The starting design was a 70-residue minibinder set against a putative pterin-4-alpha-carbinolamine dehydratase from Microcoleus.

Target sequence: MSSKFVAQNYENSKLKPLSEKEVSQRLQNLPNWTREGKTIKYTHEFKNFVEAVSFVNCLISPSEKAGHHPDIAIAYNRVTISLTTHDAEALTQQDFDLAETISKLVSDWMPGNVCLVVEGSG

Starting design: MEEEEDDEVYIIVVRGGELPYVLRYLARRGARRKARWRIYIRARYANDDDDDDDDDDDDARFVVEIRRIS

The predicted pose of the binder on its target:
């Protein structure tokens, strides 16, 4: 089995549960993320609801491209992002790759940033 | 104008292309009415394994729960 075998190996790597030590190591590079069982969580307060919404809209494209989506909670200006890999019943590299992307977006965030469709589309 | 409906909850299902517009609508409405929202967004995966995720993205992409909190 030619191409299927290669693709199957790639998928298995994405669903490979990380060991406890691997999770701890990766969390050291993500200082604002905390672990709750099979989930990692991140909470950030933005200046206001418009900023929180703008940030969440910036997460859509990376999540779609990765085929992996966080649970997102917006409480006015506070955004909580939760990541887990349900099919693995564990944290996997996909969770940490996306967490890394999210953390970079937060670190690079400037008031007034917009990386989504402008309002003129309506 | 300080009256709020704490128990009002809306649940909608939107595609990824629609989600930014819904969120912007809520942001604009909340600013005008001093409404504060709690919004939960989760992707609706096909947890069935019989298909790849190629076509699942078209079905229902995001379940959005919207609750006014003030």

All structures and binding outcomes here were computed rather than measured.

The binder's first helix lay across a helical face of the target, with Leu19, Pro20, Leu23 and Ala27 covering target Ile60, Asn57, Val56, Val53 and Phe49. Its second strand paired with the target through backbone hydrogen bonds from Trp37, Ile39 and Ile41 to target Tyr76, Ile74 and Ile72, respectively. At one end of this pairing, binder Arg36 leaned on target Tyr76. At the other, binder Ala43, Tyr45 and Phe62 gathered around target His69.

## Step 1: A43V

Judged against the starting design, A43V conferred diminished predicted binding. Binder Ala43, in the second strand, had rested against target His69, whereas the valine variant could not be placed reliably. A branched side chain may have been too bulky there. The starting sequence remained the working design.

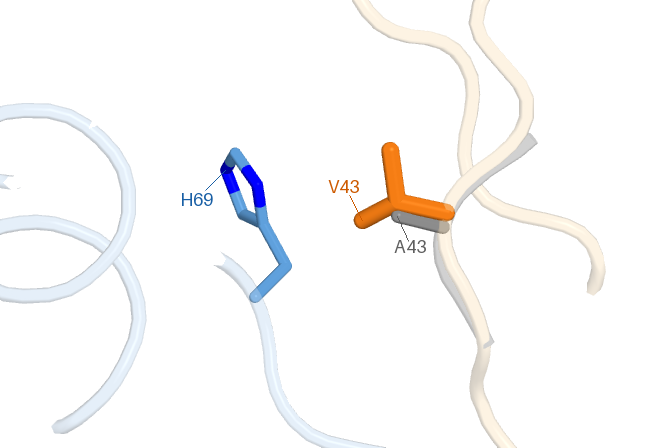
A43V beside target His69, with the old side chain gray, the new one orange and target residues blue. Here and below, any dashes link polar atoms that lie close in one sampled model; the discussion ignores those that don't recur across predictions.

## Step 2: R38P

Predicted affinity following R38P turned out lower. Binder Arg38 had only grazed target Ile74 and Ala75, yet proline left the binding mode uncertain. Proline restricts the backbone and lacks an amide hydrogen, so it probably disturbed the pairing strand. Arginine was kept.

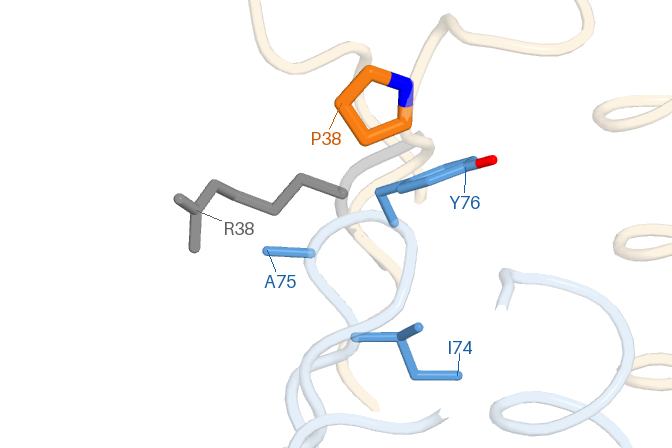
R38P laid onto the earlier design's pose, with target Ile74, Ala75 and Tyr76.

## Step 3: R36I

The binder was altered by R36I, and its modelled grip loosened. Binder Arg36 had lain against target Tyr76, while isoleucine gave no dependable complex. Arginine's long chain and flat, charged tip can both sit against an aromatic ring, a fit that a short, branched residue may not reproduce. The mutation was dropped.

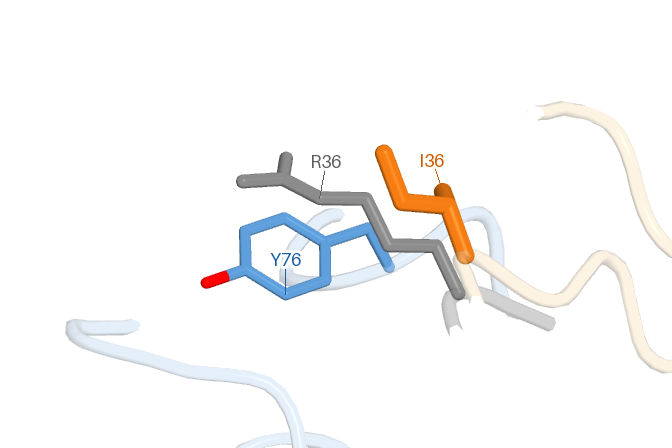
R36I next to target Tyr76.

## Step 4: F62Y

Next to the working design, the F62Y variant was predicted to bind far better. Binder Phe62, in the third strand, had packed against target His69. Tyrosine kept that contact and added a hydrogen bond to target Glu64, although binder Leu23 lost touch with target Asn57. The gain plausibly came from giving the carboxylate a hydroxyl partner without sacrificing the ring. F62Y was carried forward.

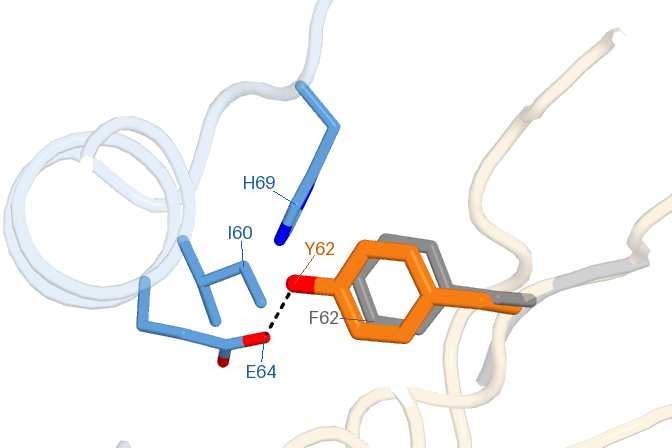
F62Y among target Ile60, Glu64 and His69.

## Step 5: G16P

Compared with the working design, G16P conferred improved predicted binding. Binder Gly16, in the first helix, had only brushed target Ile60, whereas proline packed against target Glu64. Its ring supplied surface that glycine lacks and may also have steadied the start of the helix, where proline is often tolerated. G16P joined F62Y in the working design.

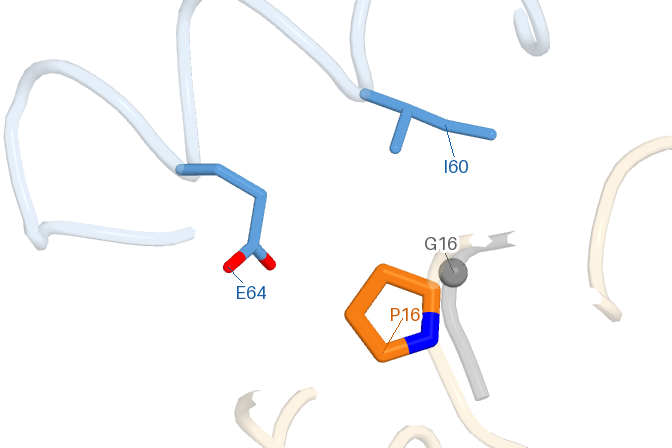
G16P with target Ile60 and Glu64.

## Step 6: L19F+R36F

Computed affinity following L19F+R36F turned out far lower. Binder Leu19 in the helix had touched target Ile60, and binder Arg36 had touched target Tyr76. With both replaced, no trustworthy arrangement emerged. Crowding near Ile60 or loss of the arginine could have contributed, but their effects could not be separated. Neither mutation was kept.

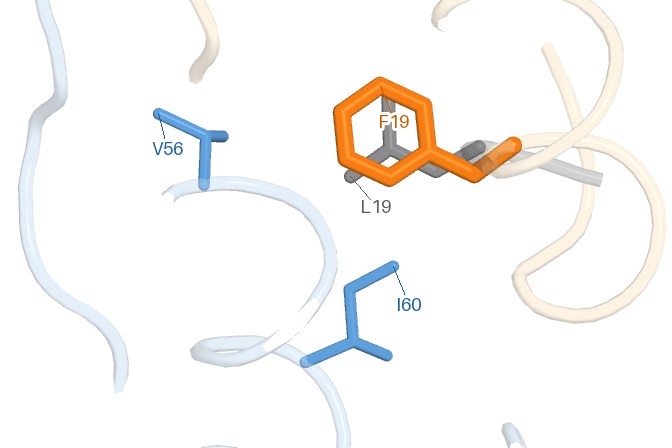
L19F facing target Val56 and Ile60.

## Step 7: R36D

The R36D mutation loosened the binder's predicted grip. Aspartate made no lasting target contact, and binder Trp37 lost its backbone hydrogen bond to target Tyr76. Binder Leu26, which by now rested on target Phe49, also came away. New packing by binder Leu23, Ala27 and Lys34, on target Asn57, Val53 and Tyr76 respectively, did not compensate. The short acid seemed unable to hold the end of the strand against Tyr76, and arginine stayed.

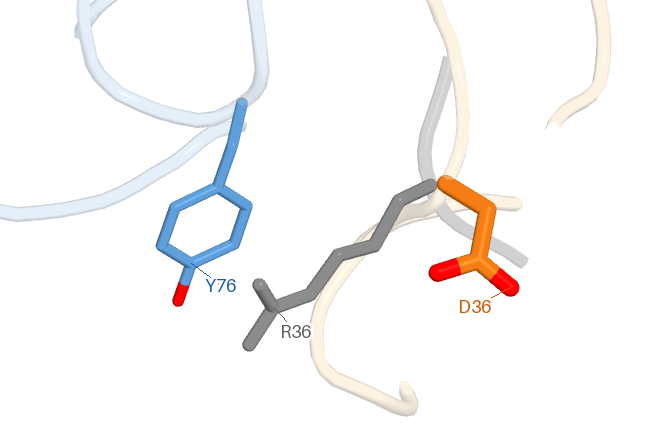
R36D alongside target Tyr76.

## Step 8: Y45H

Next to the working design, the Y45H variant was predicted to bind about equally well. Binder Tyr45, in a loop, had hydrogen-bonded to target His69 at the start but no longer held any consistent contact. Histidine made none either, which probably explained the indifference. Tyrosine was retained.

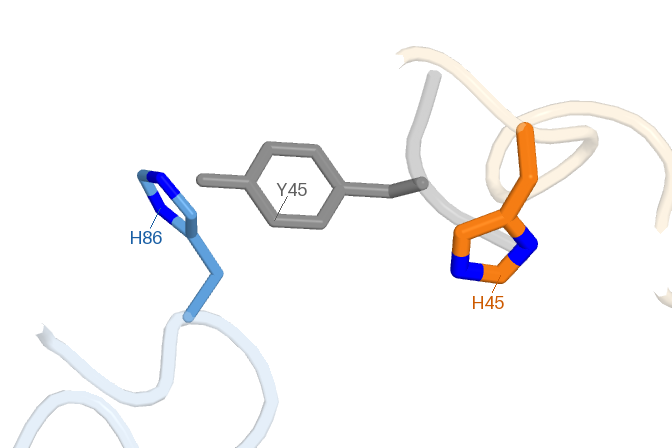
Y45H shown with target His86.

## Step 9: I39F

Judged against the working design, I39F conferred greatly diminished predicted binding. Like binder Ile39, the phenylalanine packed against target Phe49 and Ile74 and kept the backbone hydrogen bond to Ile74. The only loss was the contact of binder Leu26 with Phe49, which hardly explained so large a drop. The bigger ring may have strained the packing where strand and helix met the target, and it was rejected.

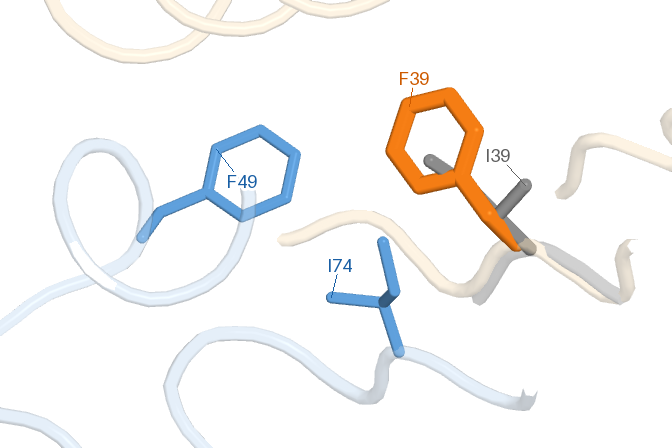
I39F with target Phe49 and Ile74.

## Step 10: I39S

Modelled affinity following I39S turned out far lower. Where binder Ile39 had met target Phe49 and Ile74, serine offered little nonpolar surface, and the variant had no well-defined placement. Together with the previous step, this suggested a site sensitive to both hydrophobicity and shape. Isoleucine stayed.

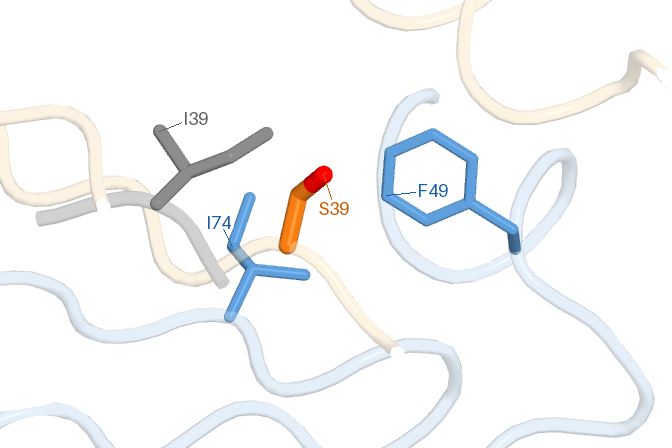
I39S superimposed on the earlier design's pose, with target Phe49 and Ile74.

## Step 11: L26Y

The binder was altered by L26Y, and its predicted grip stayed much as it was. Binder Leu26, in the first helix, had packed against target Phe49, which tyrosine only skimmed. That contact therefore seemed to matter little by itself. The mutation was not adopted.

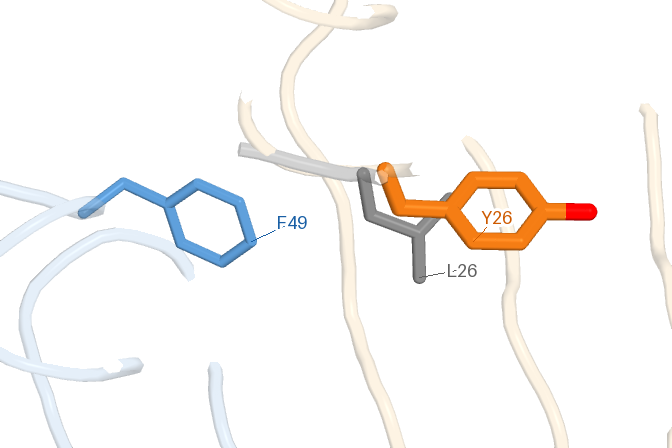
L26Y near target Phe49.

## Step 12: L23R+A43L

Beside the working design, the L23R+A43L variant was computed to bind far worse. Binder Leu23 had sat on target Val53 and Val56, and binder Ala43 on target His69, but the double mutant could not be positioned with confidence. Burying a charge against valines is costly, and leucine may have crowded His69, as suspected for A43V. Either could have caused the drop, and both were discarded.

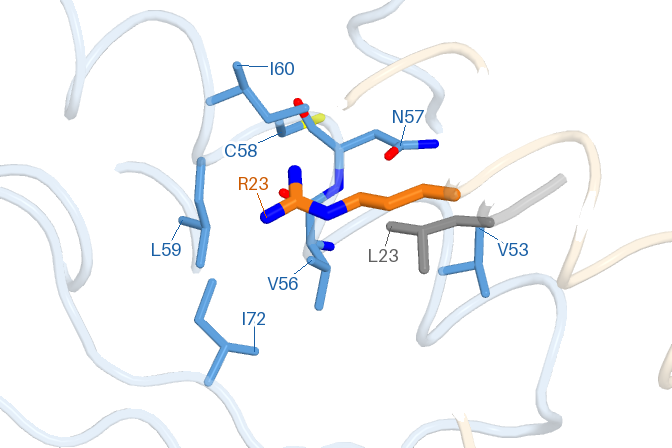
L23R laid onto the earlier design's pose, amid target residues including Val53, Val56, Ile60 and Ile72.

## Step 13: R24L+R36N

Relative to the working design, R24L+R36N conferred diminished predicted binding. In the binder's helix, Arg24 had lightly touched target Val53 and Asn57, and leucine grazed only Val53. Binder Asn36 failed to keep the arginine's hold on target Tyr76.

Elsewhere, binder Ala27 and Arg38 gained contacts with target Val53 and Ala75, respectively, while binder Leu23 left Val53 and binder Leu26 and Trp37 left target Phe49. The result fitted a preference for arginine at position 36, though R24L may have shared the blame. Both were set aside.

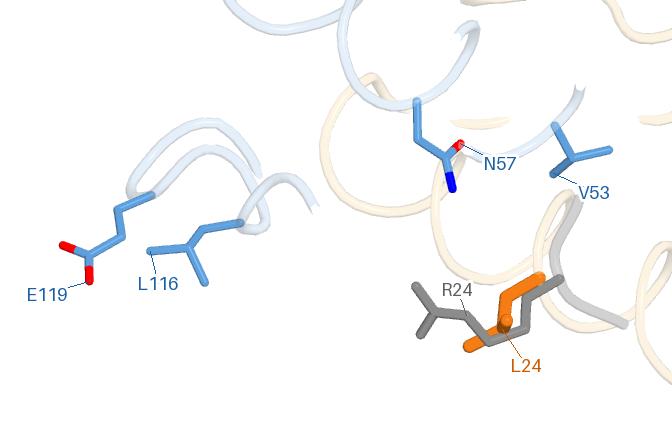
R24L with target Val53, Asn57, Leu116 and Glu119.

## Step 14: G30S+A35I

Predicted affinity following G30S+A35I turned out higher. Binder Gly30, late in the first helix, had made no persistent contact, whereas serine reached target Phe49. Binder loop position 35 had no regular partner on the target before or after, and binder Ala60 newly met target His69. Serine may have extended the cover over Phe49, and isoleucine may have shaped the loop, but neither was tested alone. Both entered the working design.

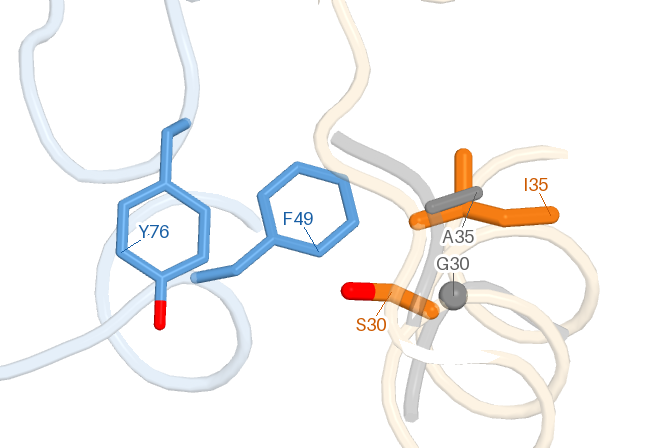
G30S+A35I with target Phe49 and Tyr76.

## Step 15: A27F

The A27F mutation greatly loosened the binder's modelled grip. Binder Ala27, in the first helix, had touched target Phe49, and phenylalanine reached both Phe49 and Val50. However, binder Leu26 parted from Phe49, and binder Ala60 from target His69. The ring may have acted as a wedge, gaining local contact while unseating the wider interface. Alanine was kept.

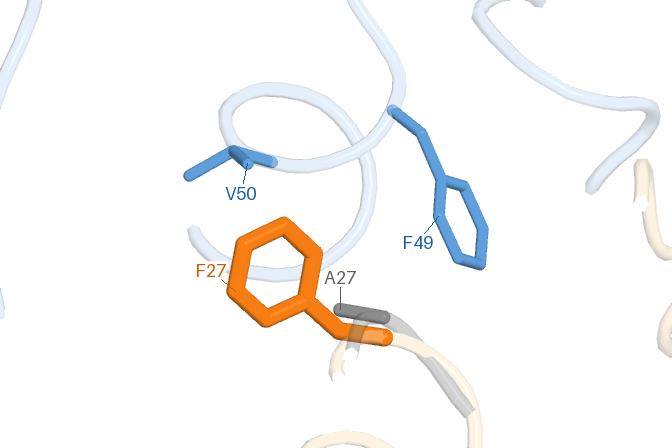
A27F against target Phe49 and Val50.

## Step 16: P20S+W37Y

Next to the working design, the P20S+W37Y variant was expected to bind about equally well. In the binder's helix, Pro20 had packed against target Asn57 and Ile60, while serine hydrogen-bonded to Asn57 and touched target Val117. In the strand, binder Tyr37 preserved tryptophan's packing with target Phe49 and its backbone bond to target Tyr76. Binder Ala27 also picked up target Val50 and Val53. The mutations may each have been neutral or may have offset one another, and neither was carried forward.

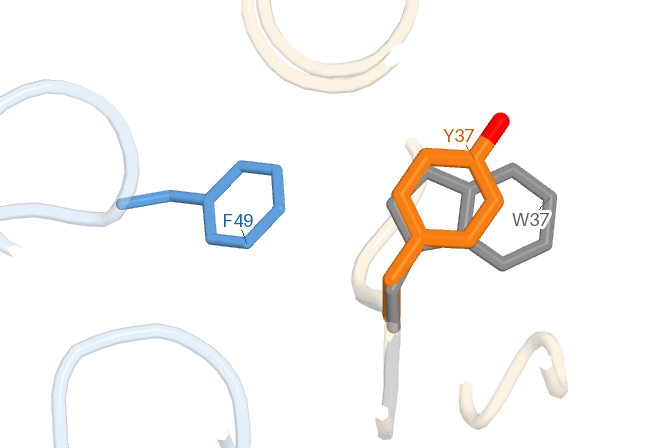
W37Y beside target Phe49.

## The final design and what the target favored

The best design carried G16P+G30S+A35I+F62Y. Its interface was modelled with confidence, and it was predicted to bind far better than the start.

Final design: MEEEEDDEVYIIVVRPGELPYVLRYLARRSARRKIRWRIYIRARYANDDDDDDDDDDDDARYVVEIRRIS

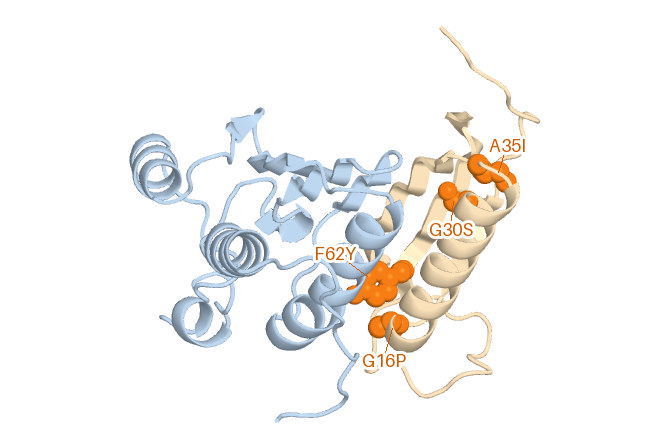
The whole final complex, with the target pale blue, the binder pale orange and side chains that differ from the start as orange spheres.

The predictions favored a binder that paired a strand with target Ile72 through Tyr76 and laid a helix over the largely nonpolar surface from Phe49 to Ile60. On the binder's strand, they preferred arginine at 36, isoleucine at 39 and a small alanine at 43, with either tryptophan or tyrosine at 37 able to cover target Phe49. On its helix, they favored proline at 16 and alanine at 27. Leucines at 19 and 23 and serine at 30 also packed at the interface, though those positions were changed only in double mutants. The largest predicted gain came from binder Tyr62, whose ring met target His69 while it hydrogen-bonded to target Glu64.

The predictions disfavored extra bulk at binder positions 27, 39 and 43, a small polar residue at 39, proline within the pairing strand and, less certainly, a charge at 23. Binder Asp59 remained close to the like-charged target Glu64, a possible repulsion that went untested. Overall, the modelled target favored modest additions that preserved the existing fit over larger side chains in places already filled.